# A nanobody against a DUF488 domain-containing protein

The target is a DUF488 domain-containing protein from the Terrabacteria group.

Target sequence: MAHIQLKRVYTAAQREDGVRVLVDRLWPRGVVKGDGRVSCWLKEVAPTHELRRTFHRDHDFAAFARNYRTELSEREEAKEALRQLCALAKTVERVTLVFASKDEQHNNAVVLRNVLFKTCHL

Starting nanobody, numbered sequentially along the chain: QVQLVESGGGLVQAGDSLRLSCAASGRTGSIFKMGWFRQAPGKERERVASILLLVGRIDYADSVKGRFTISRDNAKRTLYLQMNTLKPEDTAVYYCAAKDISLDKYWGQGTQVTVSS

All structures and binding effects here are computed estimates, which only experiments could confirm.

## The CDR loops and the target's helical surface

Does Phe32→Trp + Leu52→Ile in the binder improve or worsen binding?

Prediction: It worsens it greatly. Phe32 in CDR1 rests against the target's Ala87, Leu88 and Thr91, while Leu52 in CDR2 grazes Leu88, Thr91 and Val92. The mutant has no reliable modelled placement. Tryptophan may be too bulky, but the two substitutions are not separated here.

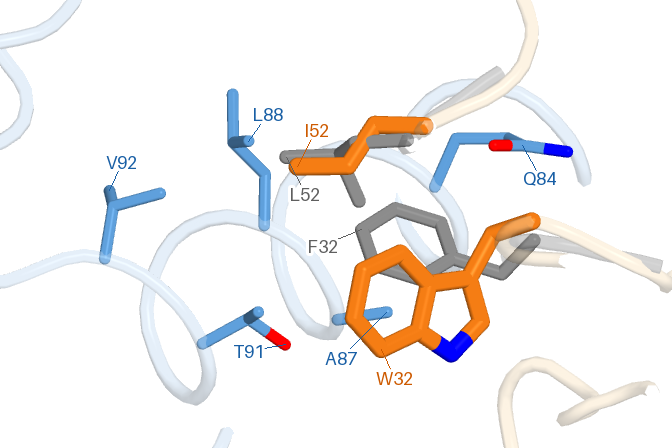
Phe32→Trp + Leu52→Ile laid onto the earlier pose near Ala87, Leu88 and Thr91, with old side chains gray, new ones orange and target residues blue. Throughout, dashed lines are the polar contacts of just the one model drawn; some don't hold up in repeat predictions, and the text doesn't count them.

Should Leu52→Ile + Val55→Ile be considered a downgrade from the starting design?

Prediction: No, an upgrade. Ile52 makes the same light contacts as leucine. Ile55, also in CDR2, keeps valine's contacts with the target's Cys40 and Leu88 and reaches Val19 on a strand. Its extra carbon plausibly fills hydrophobic space, though credit belongs to the pair. Both substitutions enter the baseline, the best design so far.

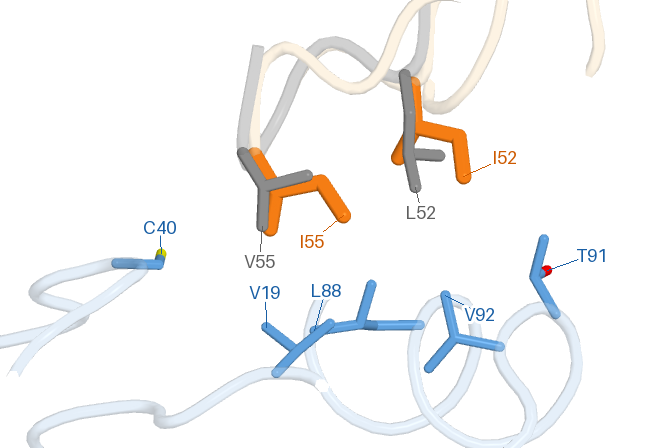
Leu52→Ile + Val55→Ile with the target's Val19, Cys40, Leu88 and Thr91.

Would Ser30→Asp help or hurt the interaction?

Prediction: Neither, really. Ser30 in CDR1 brushes the target's Glu80, and aspartate puts a like charge beside it. Meanwhile the binder's Leu103 gains contact with Ala87. Any repulsion may be weak or offset, and the baseline keeps serine.

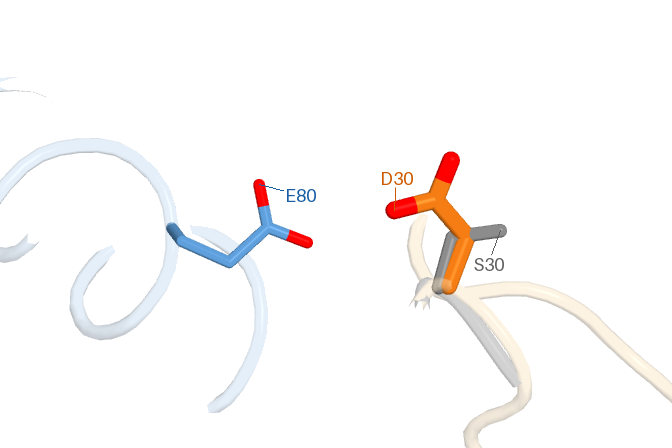
Ser30→Asp beside the target's Glu80.

Would Ile52→Leu + Ile101→Thr make a stronger or a weaker candidate?

Prediction: Stronger, it seems. The restored Leu52 settles against the target's Thr91. In CDR3, Thr101 keeps isoleucine's contacts with Arg83 and Gln84 and adds Ala87, although the binder's Leu103 leaves Lys90. A smaller, more polar side chain may suit this partly polar stretch of helix. The new baseline carries Leu52, Ile55 and Thr101.

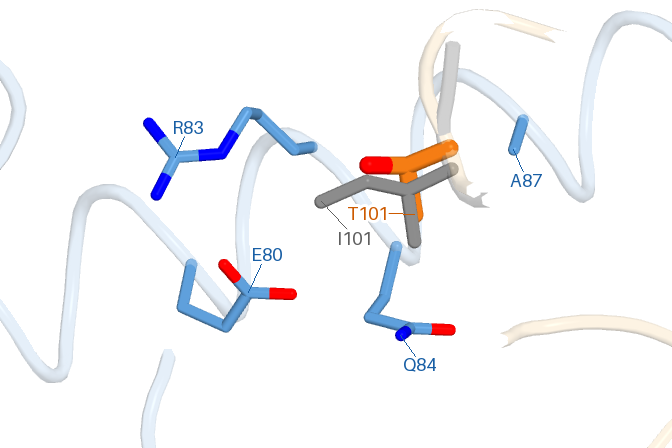
Ile101→Thr with the target's Arg83, Gln84 and Ala87.

## Where CDR1 and CDR2 meet the target

In which direction does Ser30→Lys + Leu54→Trp move binding?

Prediction: Steeply downward. Ser30 lightly touches the target's Glu80 and Gln84, and Leu54 in CDR2 nestles against Cys40, Gln84 and Leu88. The mutant cannot be placed with confidence. Lysine could in principle pair with Glu80, but tryptophan may overfill leucine's space, and either could be responsible. The baseline stands.

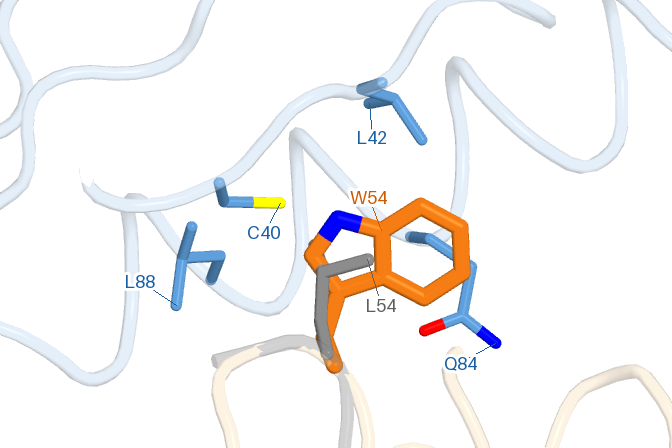
Leu54→Trp laid onto the earlier pose near the target's Cys40, Gln84 and Leu88.

Would Arg27→Ala + Phe32→Tyr leave the nanobody binding any differently from the baseline?

Prediction: Yes, more weakly. Arg27 in CDR1 lies near the target's like-charged Arg83, whereas alanine makes no lasting contact. Tyr32 keeps phenylalanine's contact with Ala87 but loses Thr91. That loss may outweigh any relief from repulsion, and neither substitution is kept.

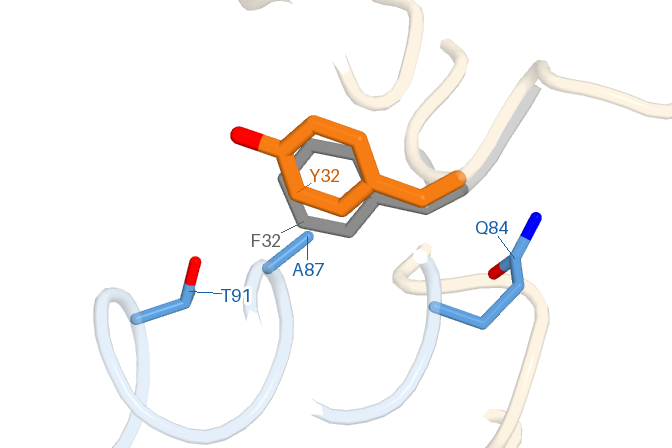
Phe32→Tyr with the target's Gln84, Ala87 and Thr91.

Can you tell whether Arg57→Gly improves or worsens binding?

Prediction: It worsens it sharply. Arg57 in CDR2 forms a salt bridge with Glu93 in a target loop, and with glycine no dependable pose emerges. This lone substitution removes the charge and the side chain while freeing the backbone, any of which could matter. Arginine stays.

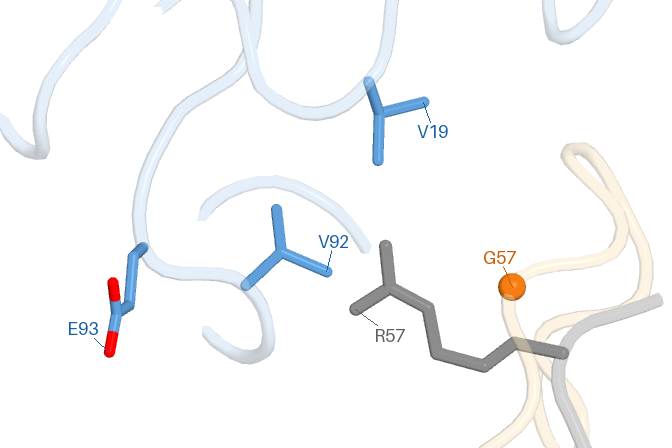
Arg57→Gly with the target's Val19, Val92 and Glu93.

Does Phe32→Leu + Leu54→Phe count as a downgrade from the baseline?

Prediction: Yes, a large one. The ring lying against the target's Ala87 and Thr91 becomes a branched chain, and the branched chain against Cys40, Gln84 and Leu88 becomes a ring. The mutant has no trustworthy pose and is dropped. Both positions remain hydrophobic, which suggests that shape matters at one or both.

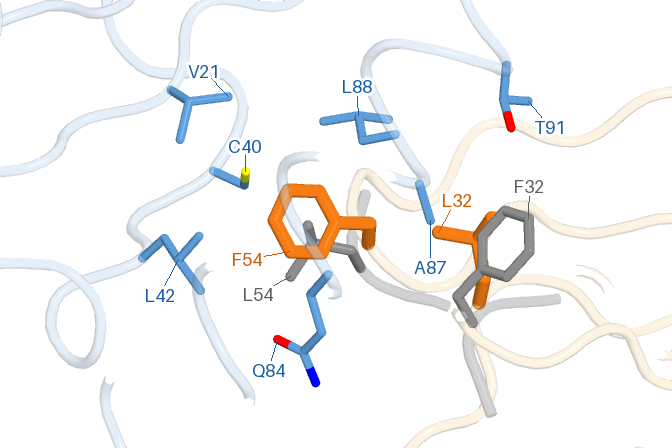
Phe32→Leu + Leu54→Phe with the target's Cys40, Gln84, Ala87, Leu88 and Thr91.

Would Phe32→Thr + Ile55→Leu help or hurt?

Prediction: Hurt, and badly. Threonine offers less surface than Phe32 to the target's Ala87 and Thr91. Leucine matches Ile55 in size but branches farther out, perhaps spoiling the fit with Val19, Cys40 and Leu88. With no convincing pose to inspect, the cause stays open, and the baseline is unchanged.

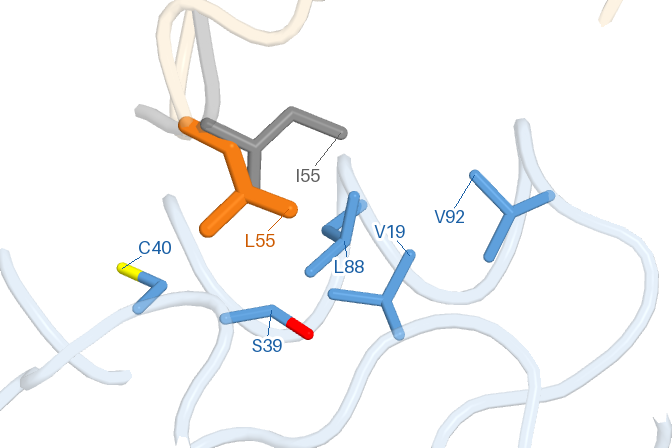
Ile55→Leu with the target's Val19, Cys40 and Leu88.

## Along the helix from Gln84 to Thr91

Is the Phe32→His mutant a stronger or a weaker candidate?

Prediction: Neither; it seems equivalent. His32 still lies against the target's Ala87, and it trades phenylalanine's packing against Thr91 for a hydrogen bond to it. A compact, flat ring apparently serves here even when polar. With no clear gain, the baseline retains Phe32.

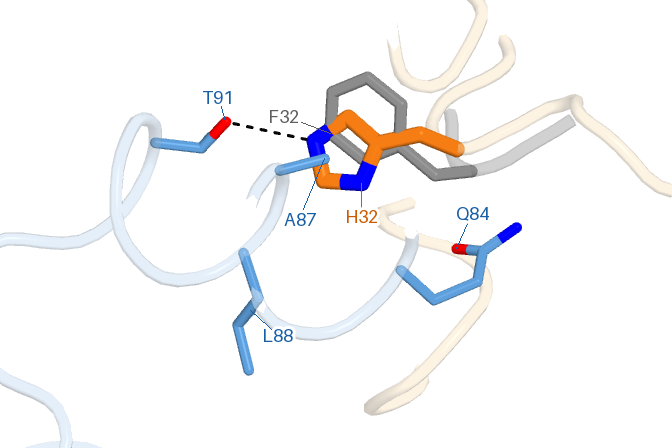
Phe32→His with the target's Ala87, Leu88 and Thr91.

Which way does binding shift with Gly29→Arg + Thr101→His?

Prediction: Far downward. The backbone of Gly29 in CDR1 hydrogen-bonds to the target's Gln84, and Thr101 sits against Arg83, Gln84 and Ala87. The mutant's placement is uncertain. Arginine might distort a turn that needs glycine, or histidine might crowd the helix. Neither is carried forward.

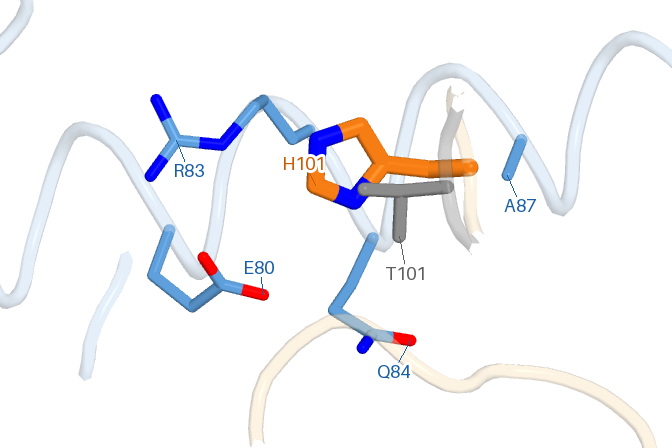
Thr101→His laid onto the earlier pose near the target's Arg83, Gln84 and Ala87.

Would Leu52→Ile alone make any difference to binding?

Prediction: Yes, it strengthens it. Leu52 presses against the target's Thr91, whereas Ile52 only skims Leu88 and Thr91, so the contacts do not explain the gain. Ile52 joins Ile55 and Thr101 in the baseline. This design differs from the earlier, lower-ranked Ile52/Ile55 baseline only at position 101, which supports threonine's own contribution.

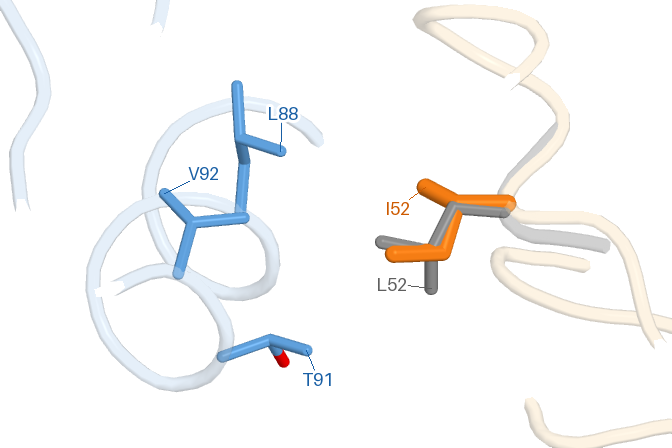
Leu52→Ile with the target's Leu88, Thr91 and Val92.

## The Leu88 patch and its rim

Does Ile31→Val + Ile55→Trp improve binding or worsen it?

Prediction: It worsens it considerably, and the nanobody sits differently. Trp55 keeps the target's Cys40 and Leu88, loses Val19, and adds Leu42 and Gln84, including a hydrogen bond to the Gln84 backbone. In CDR1, Ile31's backbone hydrogen bond to Gln84 disappears, and Val31 has no steady contact. Valine has the same backbone, so the large indole may be displacing the binder. Despite the new contacts, the baseline holds.

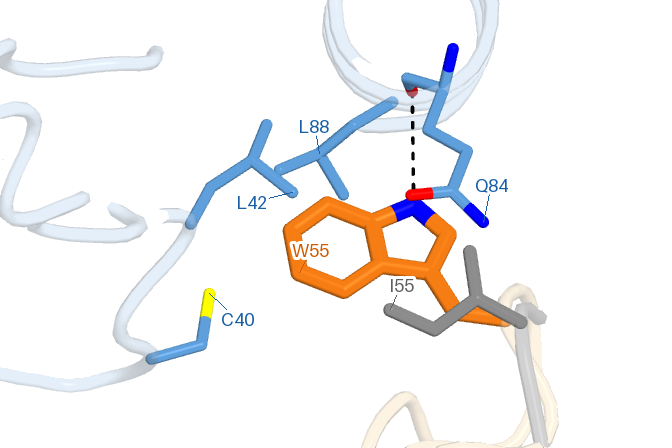
Ile55→Trp near the target's Cys40, Leu42, Gln84 and Leu88, with the old binder laid onto the new pose.

Should we regard Ser30→Lys + Ile52→Ser as a downgrade?

Prediction: Yes, a severe one. Ser30 just reaches the target's Gln84, and Ile52 just reaches Leu88 and Thr91, yet replacing both leaves no credible pose. Ile52 may support the shape of CDR2, or lysine may be unwelcome at 30. Both Lys30 mutants fare poorly, but each has a second substitution. The baseline remains.

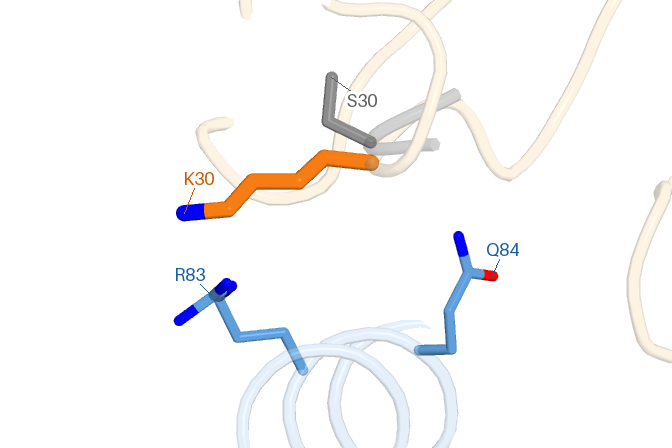
Ser30→Lys laid onto the earlier pose near the target's Arg83 and Gln84.

Does Leu54→Arg + Thr101→Ser help or hurt the interaction?

Prediction: It hurts a great deal, and the pose changes. Position 54 gives up the target's Cys40, Gln84 and Leu88 for a glancing touch on Thr91. Position 101 leaves Arg83, Gln84 and Ala87 for Val92. Burying arginine in a largely hydrophobic patch is probably costly, though losing threonine's methyl group may contribute. Neither substitution is adopted.

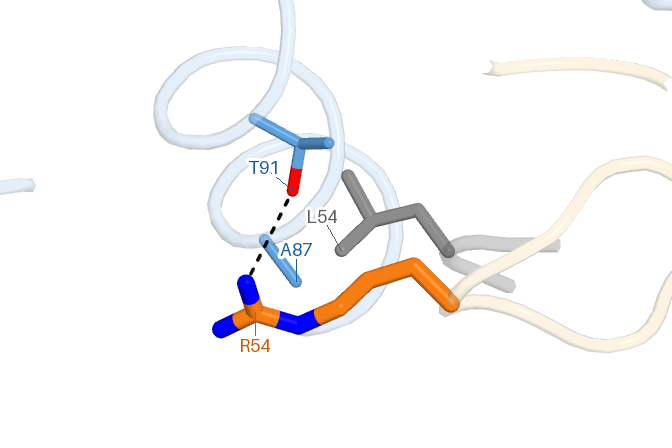
Leu54→Arg near the target's Ala87 and Thr91, with the old binder laid onto the new pose.

Would Ile55→Leu + Arg57→Ser give a stronger or a weaker candidate?

Prediction: Much weaker, it seems. Ile55 fits against the target's Val19, Cys40 and Leu88, while Arg57 in this baseline only grazes Val19, Val92 and Glu93. The mutant finds no reliable pose and is set aside. Leucine's branching may be at fault, but both replacements of Arg57 accompany large losses, so arginine may matter beyond its earlier salt bridge.

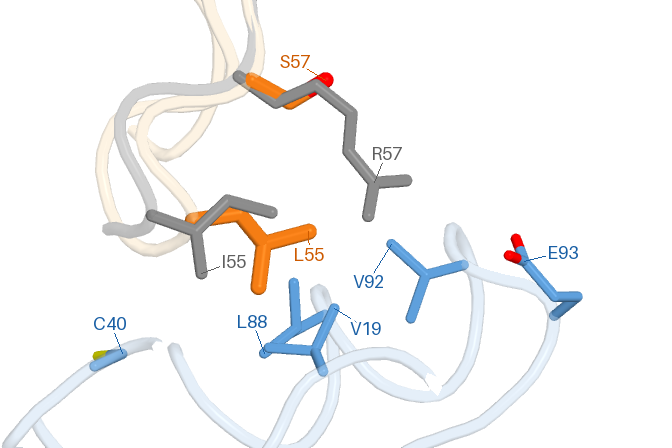
Ile55→Leu + Arg57→Ser laid onto the earlier pose near the target's Val19, Cys40, Leu88 and Glu93.

## The whole interface

The best design overall carries Leu52→Ile + Val55→Ile + Ile101→Thr. It is predicted to bind far better than the starting nanobody, with a confidently modelled interface.

Final sequence: QVQLVESGGGLVQAGDSLRLSCAASGRTGSIFKMGWFRQAPGKERERVASIILLIGRIDYADSVKGRFTISRDNAKRTLYLQMNTLKPEDTAVYYCAAKDTSLDKYWGQGTQVTVSS

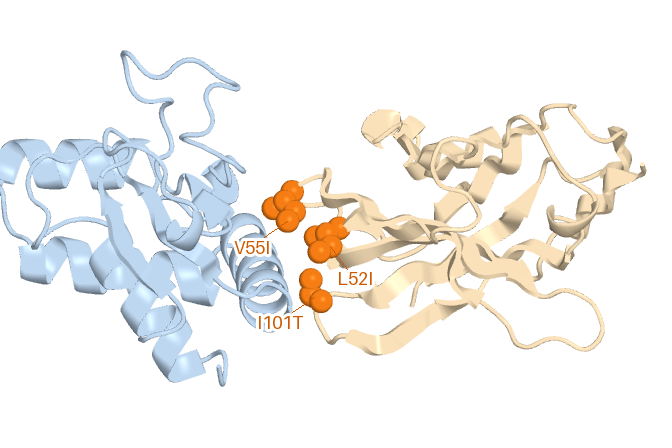
The final complex, with the target pale blue, the binder pale orange and side chains that differ from the start as orange spheres.

What does this target want from a binder? The predictions favor medium-sized aliphatic side chains in CDR2, with Leu54 and Ile55 covering the target's Cys40 and Leu88 and Ile55 reaching Val19. They prefer isoleucine to leucine at 52, and arginine to glycine at 57, near the target's Glu93.

Along the target's helix, they favor a compact ring at binder position 32, phenylalanine or histidine, against Ala87 and Thr91, and a small threonine at 101 against Arg83, Gln84 and Ala87. The backbones of the binder's Gly29 and Ile31 hydrogen-bond to Gln84, an arrangement that appears worth preserving.

The predictions argue against stripping away Arg57. More tentatively, because these substitutions come only in pairs, they disfavor larger rings or non-aromatic residues at 32, aromatics or arginine at 54, leucine or tryptophan at 55, serine at 52, histidine or serine at 101, and long positive side chains at 29 and 30.